Reshaping an antibody interface against a phage tail assembly protein

The starting antibody Fv covered a largely helical surface of a phage tail assembly protein from Arcobacteraceae, where acidic, basic and nonpolar side chains lay close together. All structures and binding effects described here were computed, and none was measured.

Target sequence: MNSKNKKTVAYLGDQKLELSTPLKIGGKDITEIVIKEPKVKDLKAVSHIKDDLEQTITLIANKSGFTIDEVEDFPTHIYMKLQELVKPFLS

Starting design: VH: QVQLQQSGAELVRPGTSVKVSCKASGYSITDGLMQWIKQRPGQGLEWIGVIFPDLDLIDYNANFKGKATLTADKSSSIVYMQLSSLTSDDSAVYFCAREVNYGSVISYYWGQGTTLTVSS VL: DVVMTQTPLSLPVSLGDQASISCSSSQSIKEFLSFNSLHWYLQKPGQSPKLLIYKISKRQSGVPDRFSGSGSGTYFTLKISRVEAEDLGVYFCSQTDQMSWTFGGGTKLEIK

A model of the two together, with the target as the first chain:
């Protein structure tokens, strides 16, 4: 039995979502989305946004290289997966 | 409409295992979190763990590591919870729940519950 | 691990009374990006819990405005301004921390 379960070790650097069905963005087929690990400055950059959904969309856009408009057009099931990938960064 | 239909009540002997199912309709289980919660008679709610099938994300309350095992059948849209080495302390109602959390909008959908009775 | 403590365990009321239920956590609850927060549920006999209040003070769709939530840090309160018969049952607070959930022990709202 592993006797050491440390709940604080959750970050593995950048997070990647592989897409089984490519997304079409700007005439390109996107097969993966990479969310770069945020730094404190990245969290500070979104801290003024009052709407929680807008705040999270903006953080994802800033760390994935997609625009806010592009992230807002993601299918919701893709967005939900990205949201879960961001959570370990925020604990 | 999102609906979670759980398998029926179980009456089992101590030391055995049981597998409870949660069938999702109105969405794909690959698209979100599925939580499992225990409620003993006259007691509160206790979180067991969570599974996100498409991310291969599974996490457990420390109290349930080794007791509960979460799996999914993506093609049939069913999540399973297996409980092992059953004792009378495992007698409870078990719920599955779907979390939909967009930050500003949060919804939870709960199954009807599965009653487990462990009796010698 | 976070411990959620609810008081009172039983709250007898007459219909039309105000009711107040408290929940305290062993660790401060600080919301950031909506992933760590406190919620309130109502469970009626033989039913699964139903979400009433999420993110401390936001009412779920269909929840009457006589329900209000407030609090910060380690102390949170659910208030019912005028108790109606459909409000009777067991109330739970819950805390989410990333994906994990922690529940309070429950408060039974019942007729005197």
């Amino acid at each position: 039995m592993n006797s050491k379960n440390k709940k604080t070790v959750a970050y593995l650097g950048d997070q990647k979502l592989e897409l089984s069905t490519p997304l079409k963005i700007g005439g390109k087929d996107i097969t993966e989305i990479v969310i770069k690990e945020p730094k404190v400055k990245d969290l500070k950059a979104v801290s003024h946004i009052k709407d929680d959904l807008e705040q999270t969309i903006t953080l994802i856009a800033n760390k994935s290289g997609f625009t806010i408009d592009e992230v807002e057009d993601f299918p919701t099931h893709i967005y939900m997966k990205l949201q879960e990938l961001v959570k370990p960064f925020l604990s | 409409q999102v609906q979670l239909q759980q398998s029926g009540a179980e009456l089992v002997r101590p030391g055995t295992s049981v597998k409870v199912s949660c069938k999702a309709s109105g969405y794909s289980i690959t698209d979100g979190l599925m939580q499992w919660i225990k409620q003993r008679p006259g007691q509160g709610l206790e979180w067991i763990g969570v599974i996100f099938p498409d991310l291969d994300l599974i996490d457990y309350n420390a109290n349930f590591k080794g007791k509960a095992t979460l799996t999914a059948d993506k093609s049939s849209s069913i999540v399973y919870m297996q409980l092992s080495s059953l004792t009378s302390d495992d007698s409870a109602v078990y719920f599955c729940a779907r979390e939909v959390n967009y930050g500003s909008v949060i919804s939870y959908y709960w199954g009807q519950g599965t009653t487990l009775t462990v009796s010698s | 691990d976070v411990v959620m403590t609810q008081t009172p365990l039983s709250l007898p009321v007459s219909l039309g009374d105000q009711a107040s239920i408290s929940c305290s956590s062993s660790q401060s609850i600080k919301e950031f990006l909506s992933f760590n927060s406190l919620h309130w549920y109502l469970q009626k006999p033989g039913q699964s819990p139903k979400l009433l209040i999420y993110k401390i003070s936001k009412r779920q769709s269909g929840v009457p405005d006589r329900f209000s939530g407030s609090g910060s840090g380690t102390y949170f309160t659910l208030k019912i301004s005028r108790v109606e018969a459909e409000d009777l049952g067991v109330y739970f607070c819950s805390q989410t921390d990333q994906m994990s959930w922690t529940f309070g022990g429950g408060t039974k709202l019942e007729i005197k």

HC and LC mark the antibody's heavy and light chains, each numbered sequentially. Residues without a chain label belong to the target.

Round 1 introduced LC Leu33Tyr/Ser34Asp in CDR-L1, where the leucine had packed against Gln55 and Leu90 and the serine had hydrogen-bonded to Asp52. Predicted affinity was lower. No reliable pose emerged, but a new carboxylate beside Asp52 could have been repelled, and tyrosine may have crowded the leucine's site.

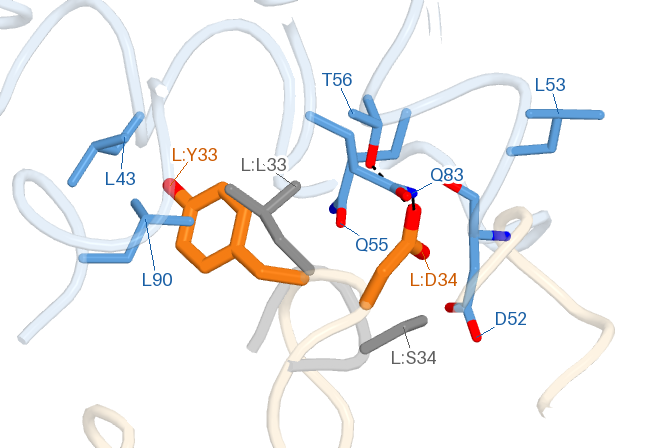
LC Leu33Tyr/Ser34Asp near Asp52, Gln55 and Leu90, with old side chains gray, new ones orange and target residues blue. In every panel, a dashed line is a polar contact in that particular model; the description keeps to bonds found in a majority of the models.

In round 2, HC Asp31Glu/Asp54Val altered a CDR-H1 aspartate that rested on His77 and a CDR-H2 aspartate that formed a salt bridge with Lys81. The variant ranked lower and could not be placed with confidence. Valine cannot pair with a lysine's charge, which offered one possible explanation.

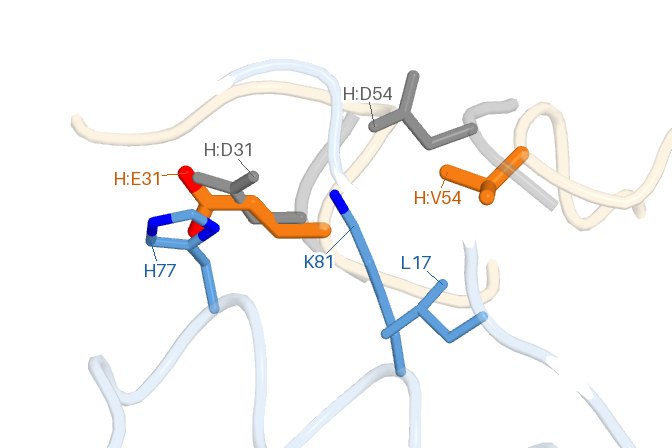
HC Asp31Glu/Asp54Val laid onto the earlier pose, near His77 and Lys81.

Round 3 combined HC Asp54Thr with LC Leu33Val, again changing the partner of Lys81 and the leucine against Gln55 and Leu90. The pair was expected to reduce affinity. Its binding mode was uncertain, though threonine lacks the charge for a salt bridge and valine has less reach than leucine.

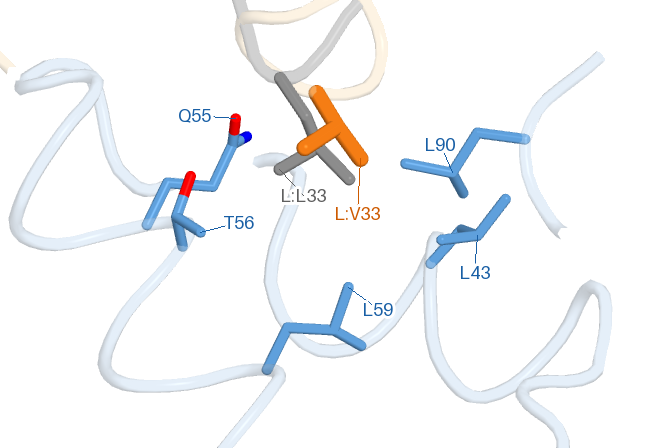
LC Leu33Val near Gln55, Thr56 and Leu90.

Round 4 paired HC Phe52Ser with LC Phe32Asn. The first ring had lain against Lys81 and Glu84, the second against Leu90. This design came out behind in the prediction, with no dependable pose. Small polar side chains probably could not replace the broad packing surfaces of the rings.

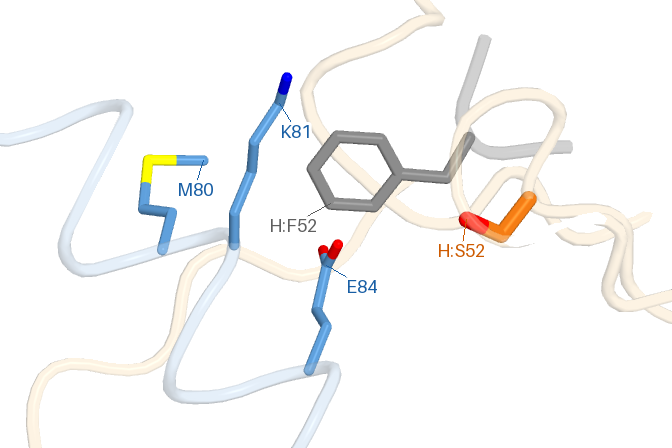
HC Phe52Ser near Met80, Lys81 and Glu84.

In round 5, HC Leu33Thr/Gly103Ile accompanied LC Lys55Pro. The leucine had packed on Glu84, the CDR-H3 glycine had grazed Asp52 and Gln83, and the CDR-L2 lysine had formed a salt bridge with Asp52. The combination was predicted to be damaging. No trustworthy pose identified the cause, although proline would remove the charge pair and might distort its loop.

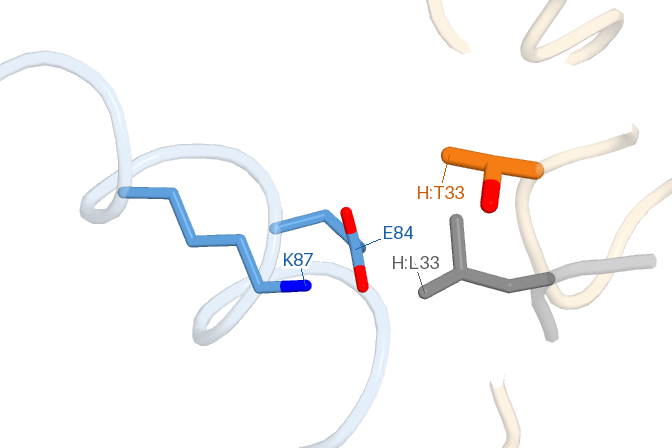
HC Leu33Thr near Glu84 and Lys87.

Round 6 tested HC Ser104Gly with LC Phe32Met. The serine had hydrogen-bonded to Asp51 and the backbone of Leu53, while the phenylalanine touched Leu90. Predicted affinity fell, and the starting sequence remained the best design so far. The variant's pose was unresolved, but losing the serine hydroxyl or the rigid ring could have mattered.

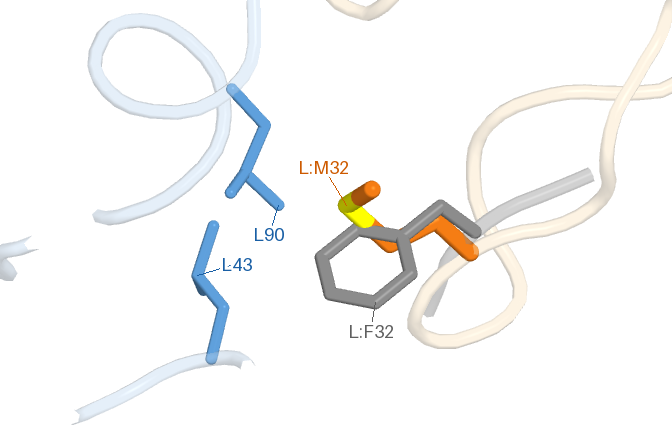
LC Phe32Met near Leu43 and Leu90.

Round 7 brought in HC Leu55Ile/Asn101Ile/Gly103Leu. The leucine had packed on Lys81 and Glu84, the asparagine had made a backbone hydrogen bond to Gln83, and the glycine had made only glancing contact. The variant ranked higher and became the best design so far. HC Ile101 kept the backbone bond and added packing on Gln83, HC Leu103 reached Leu53, and HC Ile55 only brushed Gln15, Leu85 and Pro88.

The antibody also shifted on the target. HC Leu33 traded packing on Glu84 for a backbone hydrogen bond to it and packing on Lys87, and HC Phe52 met Leu85. HC Asp31 and HC Asp54 stopped packing on His77 and Lys81, respectively. Extra nonpolar contact from CDR-H3 plausibly helped, but no single mutation could be credited.

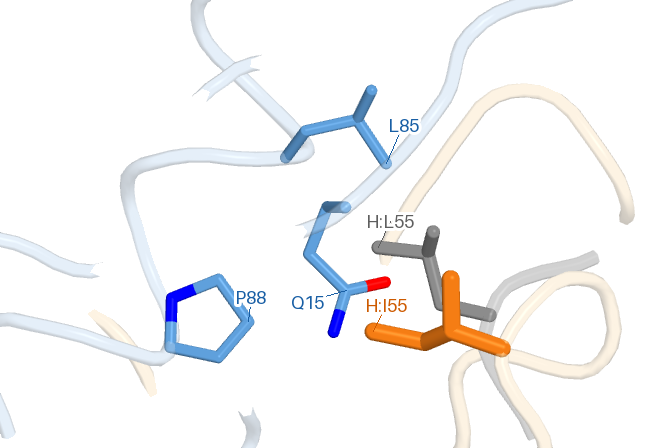
HC Leu55Ile near Gln15, Leu85 and Pro88, with the old binder laid onto the new pose.

Round 8 joined HC Ile55Tyr/Glu99Asn to LC Ser34Thr. The isoleucine lay at the fringe of the interface, the glutamate formed a salt bridge with Lys87, and the serine now hydrogen-bonded to Thr56. Predicted affinity was far lower, and no convincing pose was found. Removing the charge opposite Lys87 was a likely contributor, though either larger side chain might also have fitted poorly.

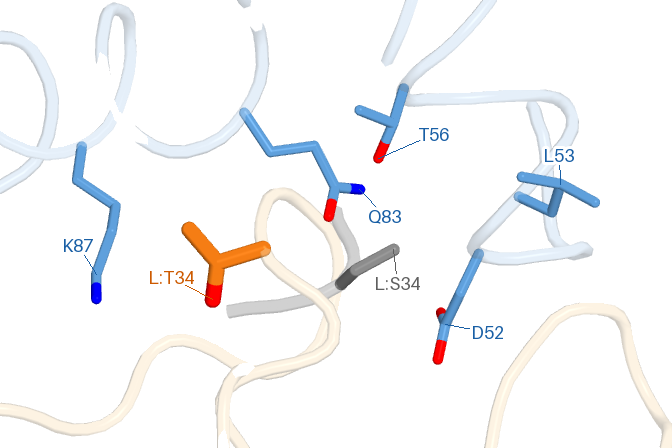
LC Ser34Thr near Asp52, Leu53 and Thr56.

In round 9, HC Leu33Trp replaced the leucine that contacted Glu84 and Lys87, and LC Asp97Glu changed a residue with no steady target contact. The pair came out behind in the prediction. Tryptophan hydrogen-bonded to the Glu84 backbone and packed on Glu84 and Pro88, while the glutamate found no lasting partner. The pose moved, and CDR-L3 lost packing on Pro88 and Ser91. Despite new contacts elsewhere, the large ring may have displaced more than it added.

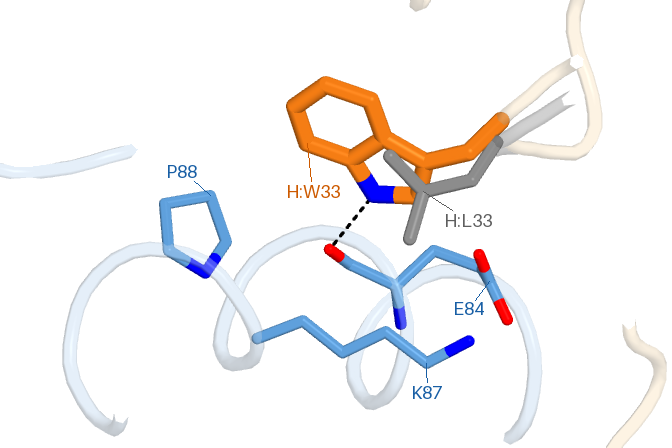
HC Leu33Trp near Glu84, Lys87 and Pro88.

Round 10 examined HC Tyr102Phe/Ser104Trp. The tyrosine had packed on Thr76 and Met80, and the serine, since round 7, had hydrogen-bonded to Asp52. These mutations were expected to reduce affinity greatly. With no credible pose, the loss of either hydroxyl and the bulk of tryptophan all remained possible causes.

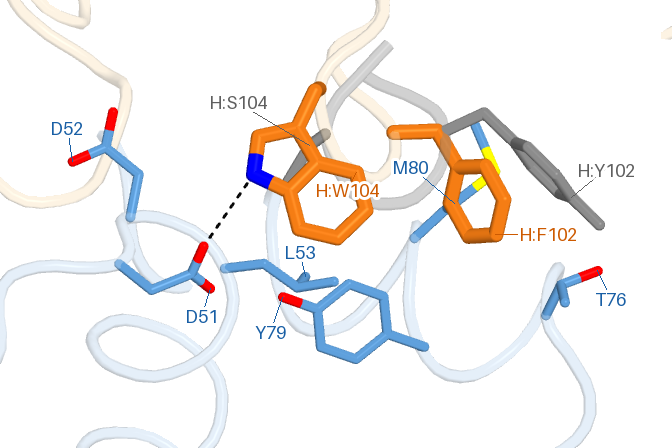
HC Tyr102Phe/Ser104Trp near Asp51, Asp52, Thr76 and Met80.

Round 11 changed the same serine through HC Ser104Lys/Tyr108Phe, the tyrosine having no steady contact with the target. The pair was predicted to be advantageous and was carried forward. HC Lys104 formed a salt bridge with Asp51 and packed on Leu53, although HC Tyr102 lost touch with Thr76. Since HC Phe108 also made no steady contact, lysine was the likelier source of the gain, its charged tip suiting the aspartate and its hydrocarbon stem the leucine.

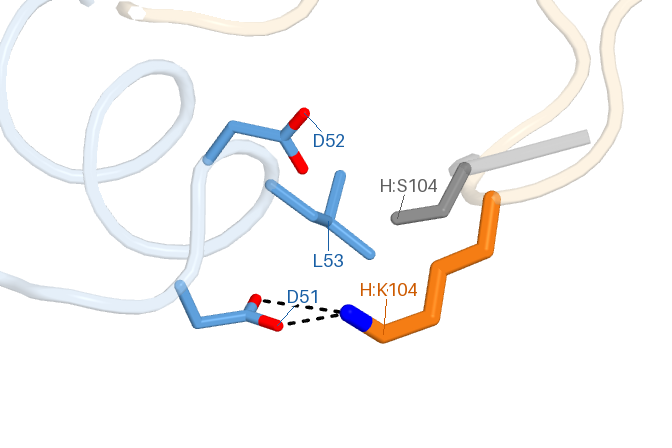
HC Ser104Lys near Asp51, Asp52 and Leu53.

In round 12, HC Arg98Lys/Lys104Ile replaced an arginine that skimmed Glu84 and the lysine paired with Asp51. The design ranked far lower. Isoleucine still packed on Leu53 but could not form the salt bridge, and HC Lys98 had no steady contact. Gln83 also lost its hydrogen bond with HC Ile101 and its packing with LC Phe35. Nonpolar contact alone seemed insufficient at HC position 104, although the arginine may have helped support the loop.

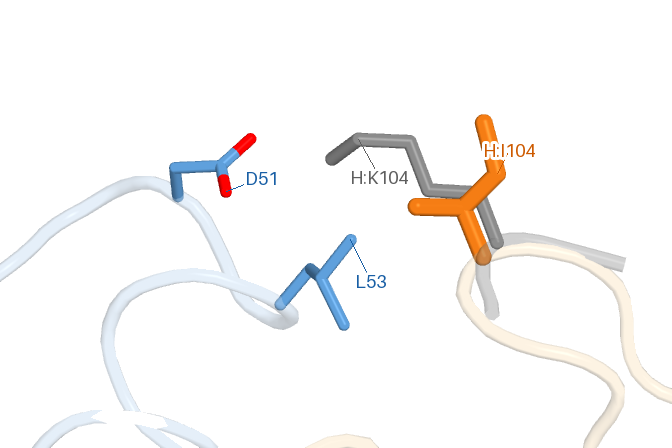
HC Lys104Ile near Asp51 and Leu53.

Round 13 combined HC Leu57Met with LC Gln98Ser. The CDR-H2 leucine had packed on Pro88, and the CDR-L3 glutamine on Lys87 and Leu90. Predicted affinity was higher, making this the best design so far. Methionine kept the Pro88 contact, while serine packed on Lys87 and hydrogen-bonded to its backbone. HC Tyr102 regained Thr76, and LC Met99 added packing on Lys87. The smaller polar residue may have let CDR-L3 settle more snugly.

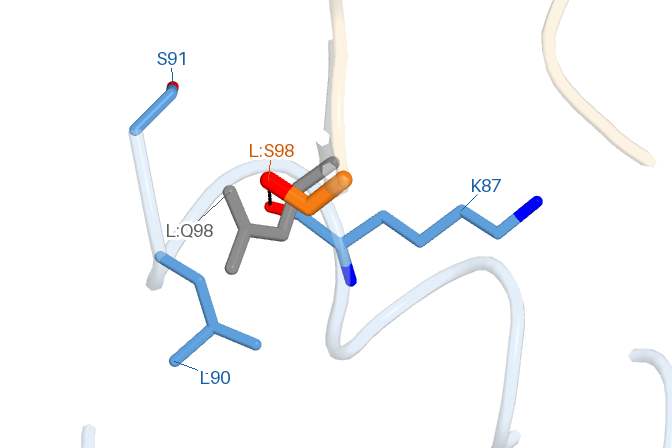
LC Gln98Ser near Lys87, Leu90 and Ser91.

Round 14 introduced LC Phe32Gln/Leu33Gln. By then the phenylalanine packed on Val46, Ser47 and Gln55. The leucine packed on Gln55, Thr56, Leu59 and Leu90 and made backbone hydrogen bonds to Gln55 and Thr56. The variant fell far behind in the prediction and had no well-defined pose. Polar amides were probably poor substitutes on this partly hydrophobic surface.

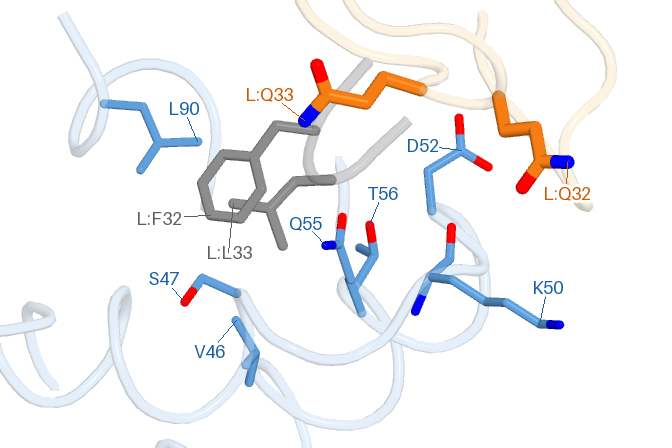
LC Phe32Gln/Leu33Gln laid onto the earlier pose, near Val46, Gln55, Thr56 and Leu90.

In round 15, HC Ile55Val shortened a residue now resting on Pro88, and LC Ser98Tyr replaced the serine bonded to the Lys87 backbone. The pair ranked lower. Valine only grazed Gln15, Leu85 and Pro88, and tyrosine packed on Lys87 and Leu90 without the hydrogen bond. HC Met57 also lost Pro88, and LC Leu33 lost Leu90. The added aromatic surface apparently did not repay these losses.

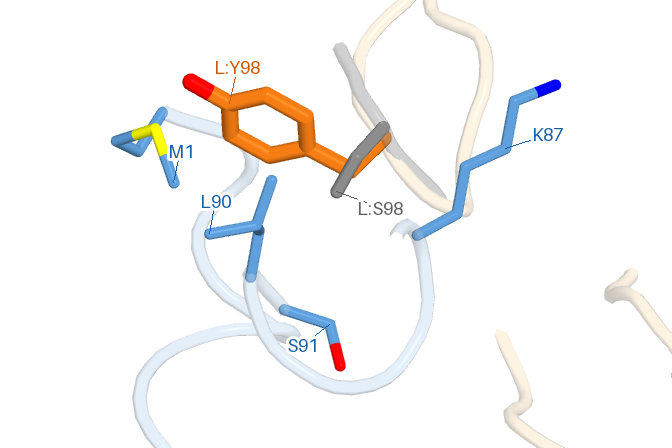
LC Ser98Tyr near Lys87, Leu90 and Ser91.

Round 16 paired HC Tyr102Gln with LC Phe35Val. The tyrosine had covered Thr76 and Met80, and the phenylalanine had spanned Gln83, Val86, Lys87 and Leu90. The change was predicted to be severely damaging. Glutamine retained only Met80, and valine scarcely reached Leu90. LC Ser98 gained a hydrogen bond to Ser91, but those from HC Ile101 to Gln83, LC Leu33 to Thr56 and LC Ser34 to Asp52 disappeared. The rings had probably helped position their neighbors as well as supplying packing.

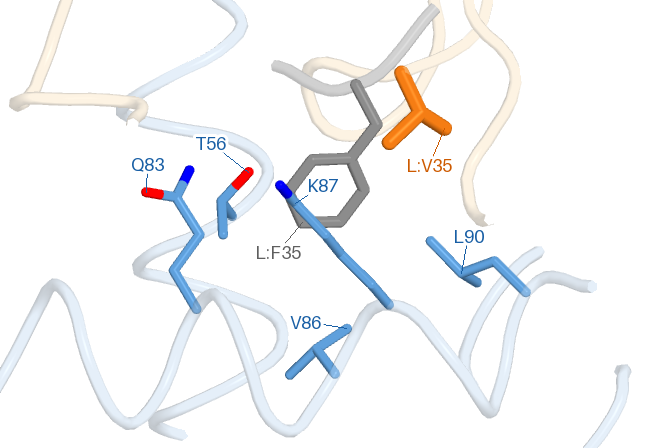
LC Phe35Val near Gln83, Val86, Lys87 and Leu90.

Round 17 combined HC Leu33Asp/Tyr102Trp with LC Leu33Ile. The heavy-chain residues had contacted Glu84 and Lys87, and Thr76 and Met80, respectively, while the light-chain leucine lay among Gln55, Thr56, Leu59 and Leu90. Predicted affinity dropped sharply, and the complex could not be modelled reliably. Aspartate may have been repelled by Glu84, and the other replacements may have had unsuitable shapes.

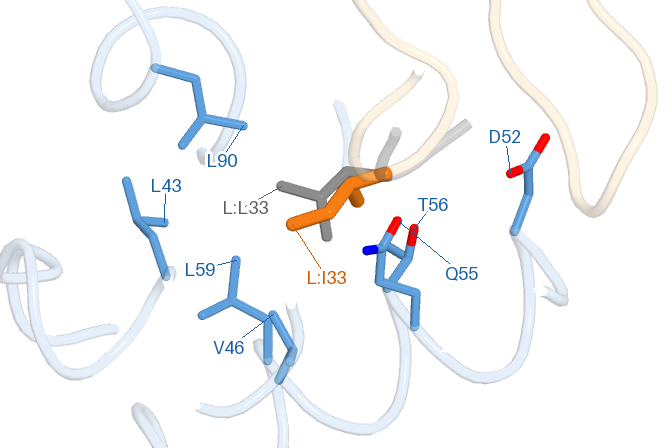
LC Leu33Ile near Gln55, Thr56, Leu59 and Leu90.

The best design overall came from round 13 and carried HC Leu55Ile/Leu57Met/Asn101Ile/Gly103Leu/Ser104Lys/Tyr108Phe with LC Gln98Ser. It ranked far higher than the start, with moderate confidence in its predicted interface.

Final design: VH: QVQLQQSGAELVRPGTSVKVSCKASGYSITDGLMQWIKQRPGQGLEWIGVIFPDIDMIDYNANFKGKATLTADKSSSIVYMQLSSLTSDDSAVYFCAREVIYLKVISFYWGQGTTLTVSS VL: DVVMTQTPLSLPVSLGDQASISCSSSQSIKEFLSFNSLHWYLQKPGQSPKLLIYKISKRQSGVPDRFSGSGSGTYFTLKISRVEAEDLGVYFCSQTDSMSWTFGGGTKLEIK

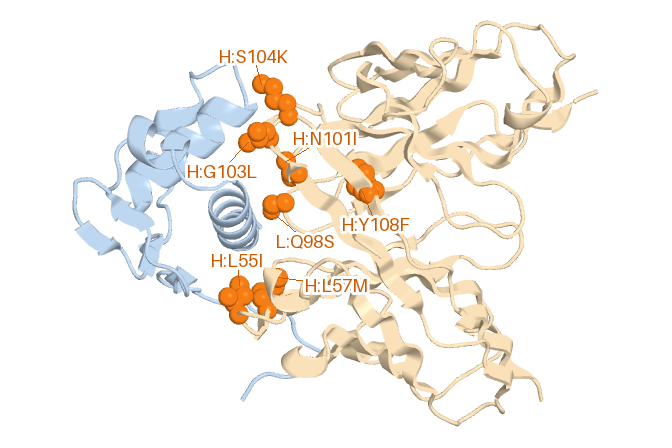
The final complex, with the target pale blue, the binder pale orange and side chains that differ from the start shown as orange spheres.

The predictions favored nonpolar packing supported by complementary charges, though every round changed several residues, so individual preferences remained inferences. In CDR-H3, they favored HC Ile101 against Gln83, HC Tyr102 over Thr76 and Met80, and HC Leu103 against Leu53 and Tyr79. In CDR-L1, they favored the rings of LC Phe32 and LC Phe35, with LC Leu33 reaching Leu59 and Leu90. HC Leu33 suited Glu84 and Lys87, while HC Phe52, HC Ile55 and HC Met57 gave Pro88 nonpolar cover. Small polar side chains at LC positions 34 and 98 bonded to the target backbone.

The favored charges were lysines at HC position 104 and LC position 55, facing Asp51 and Asp52, and acids at HC positions 31 and 99, facing Lys81 and Lys87. LC Glu31 remained an untested like charge near Asp52. The predictions argued against combinations that broke salt bridges, added acids beside acidic target residues, replaced the contacting rings, or changed either chain's Leu33.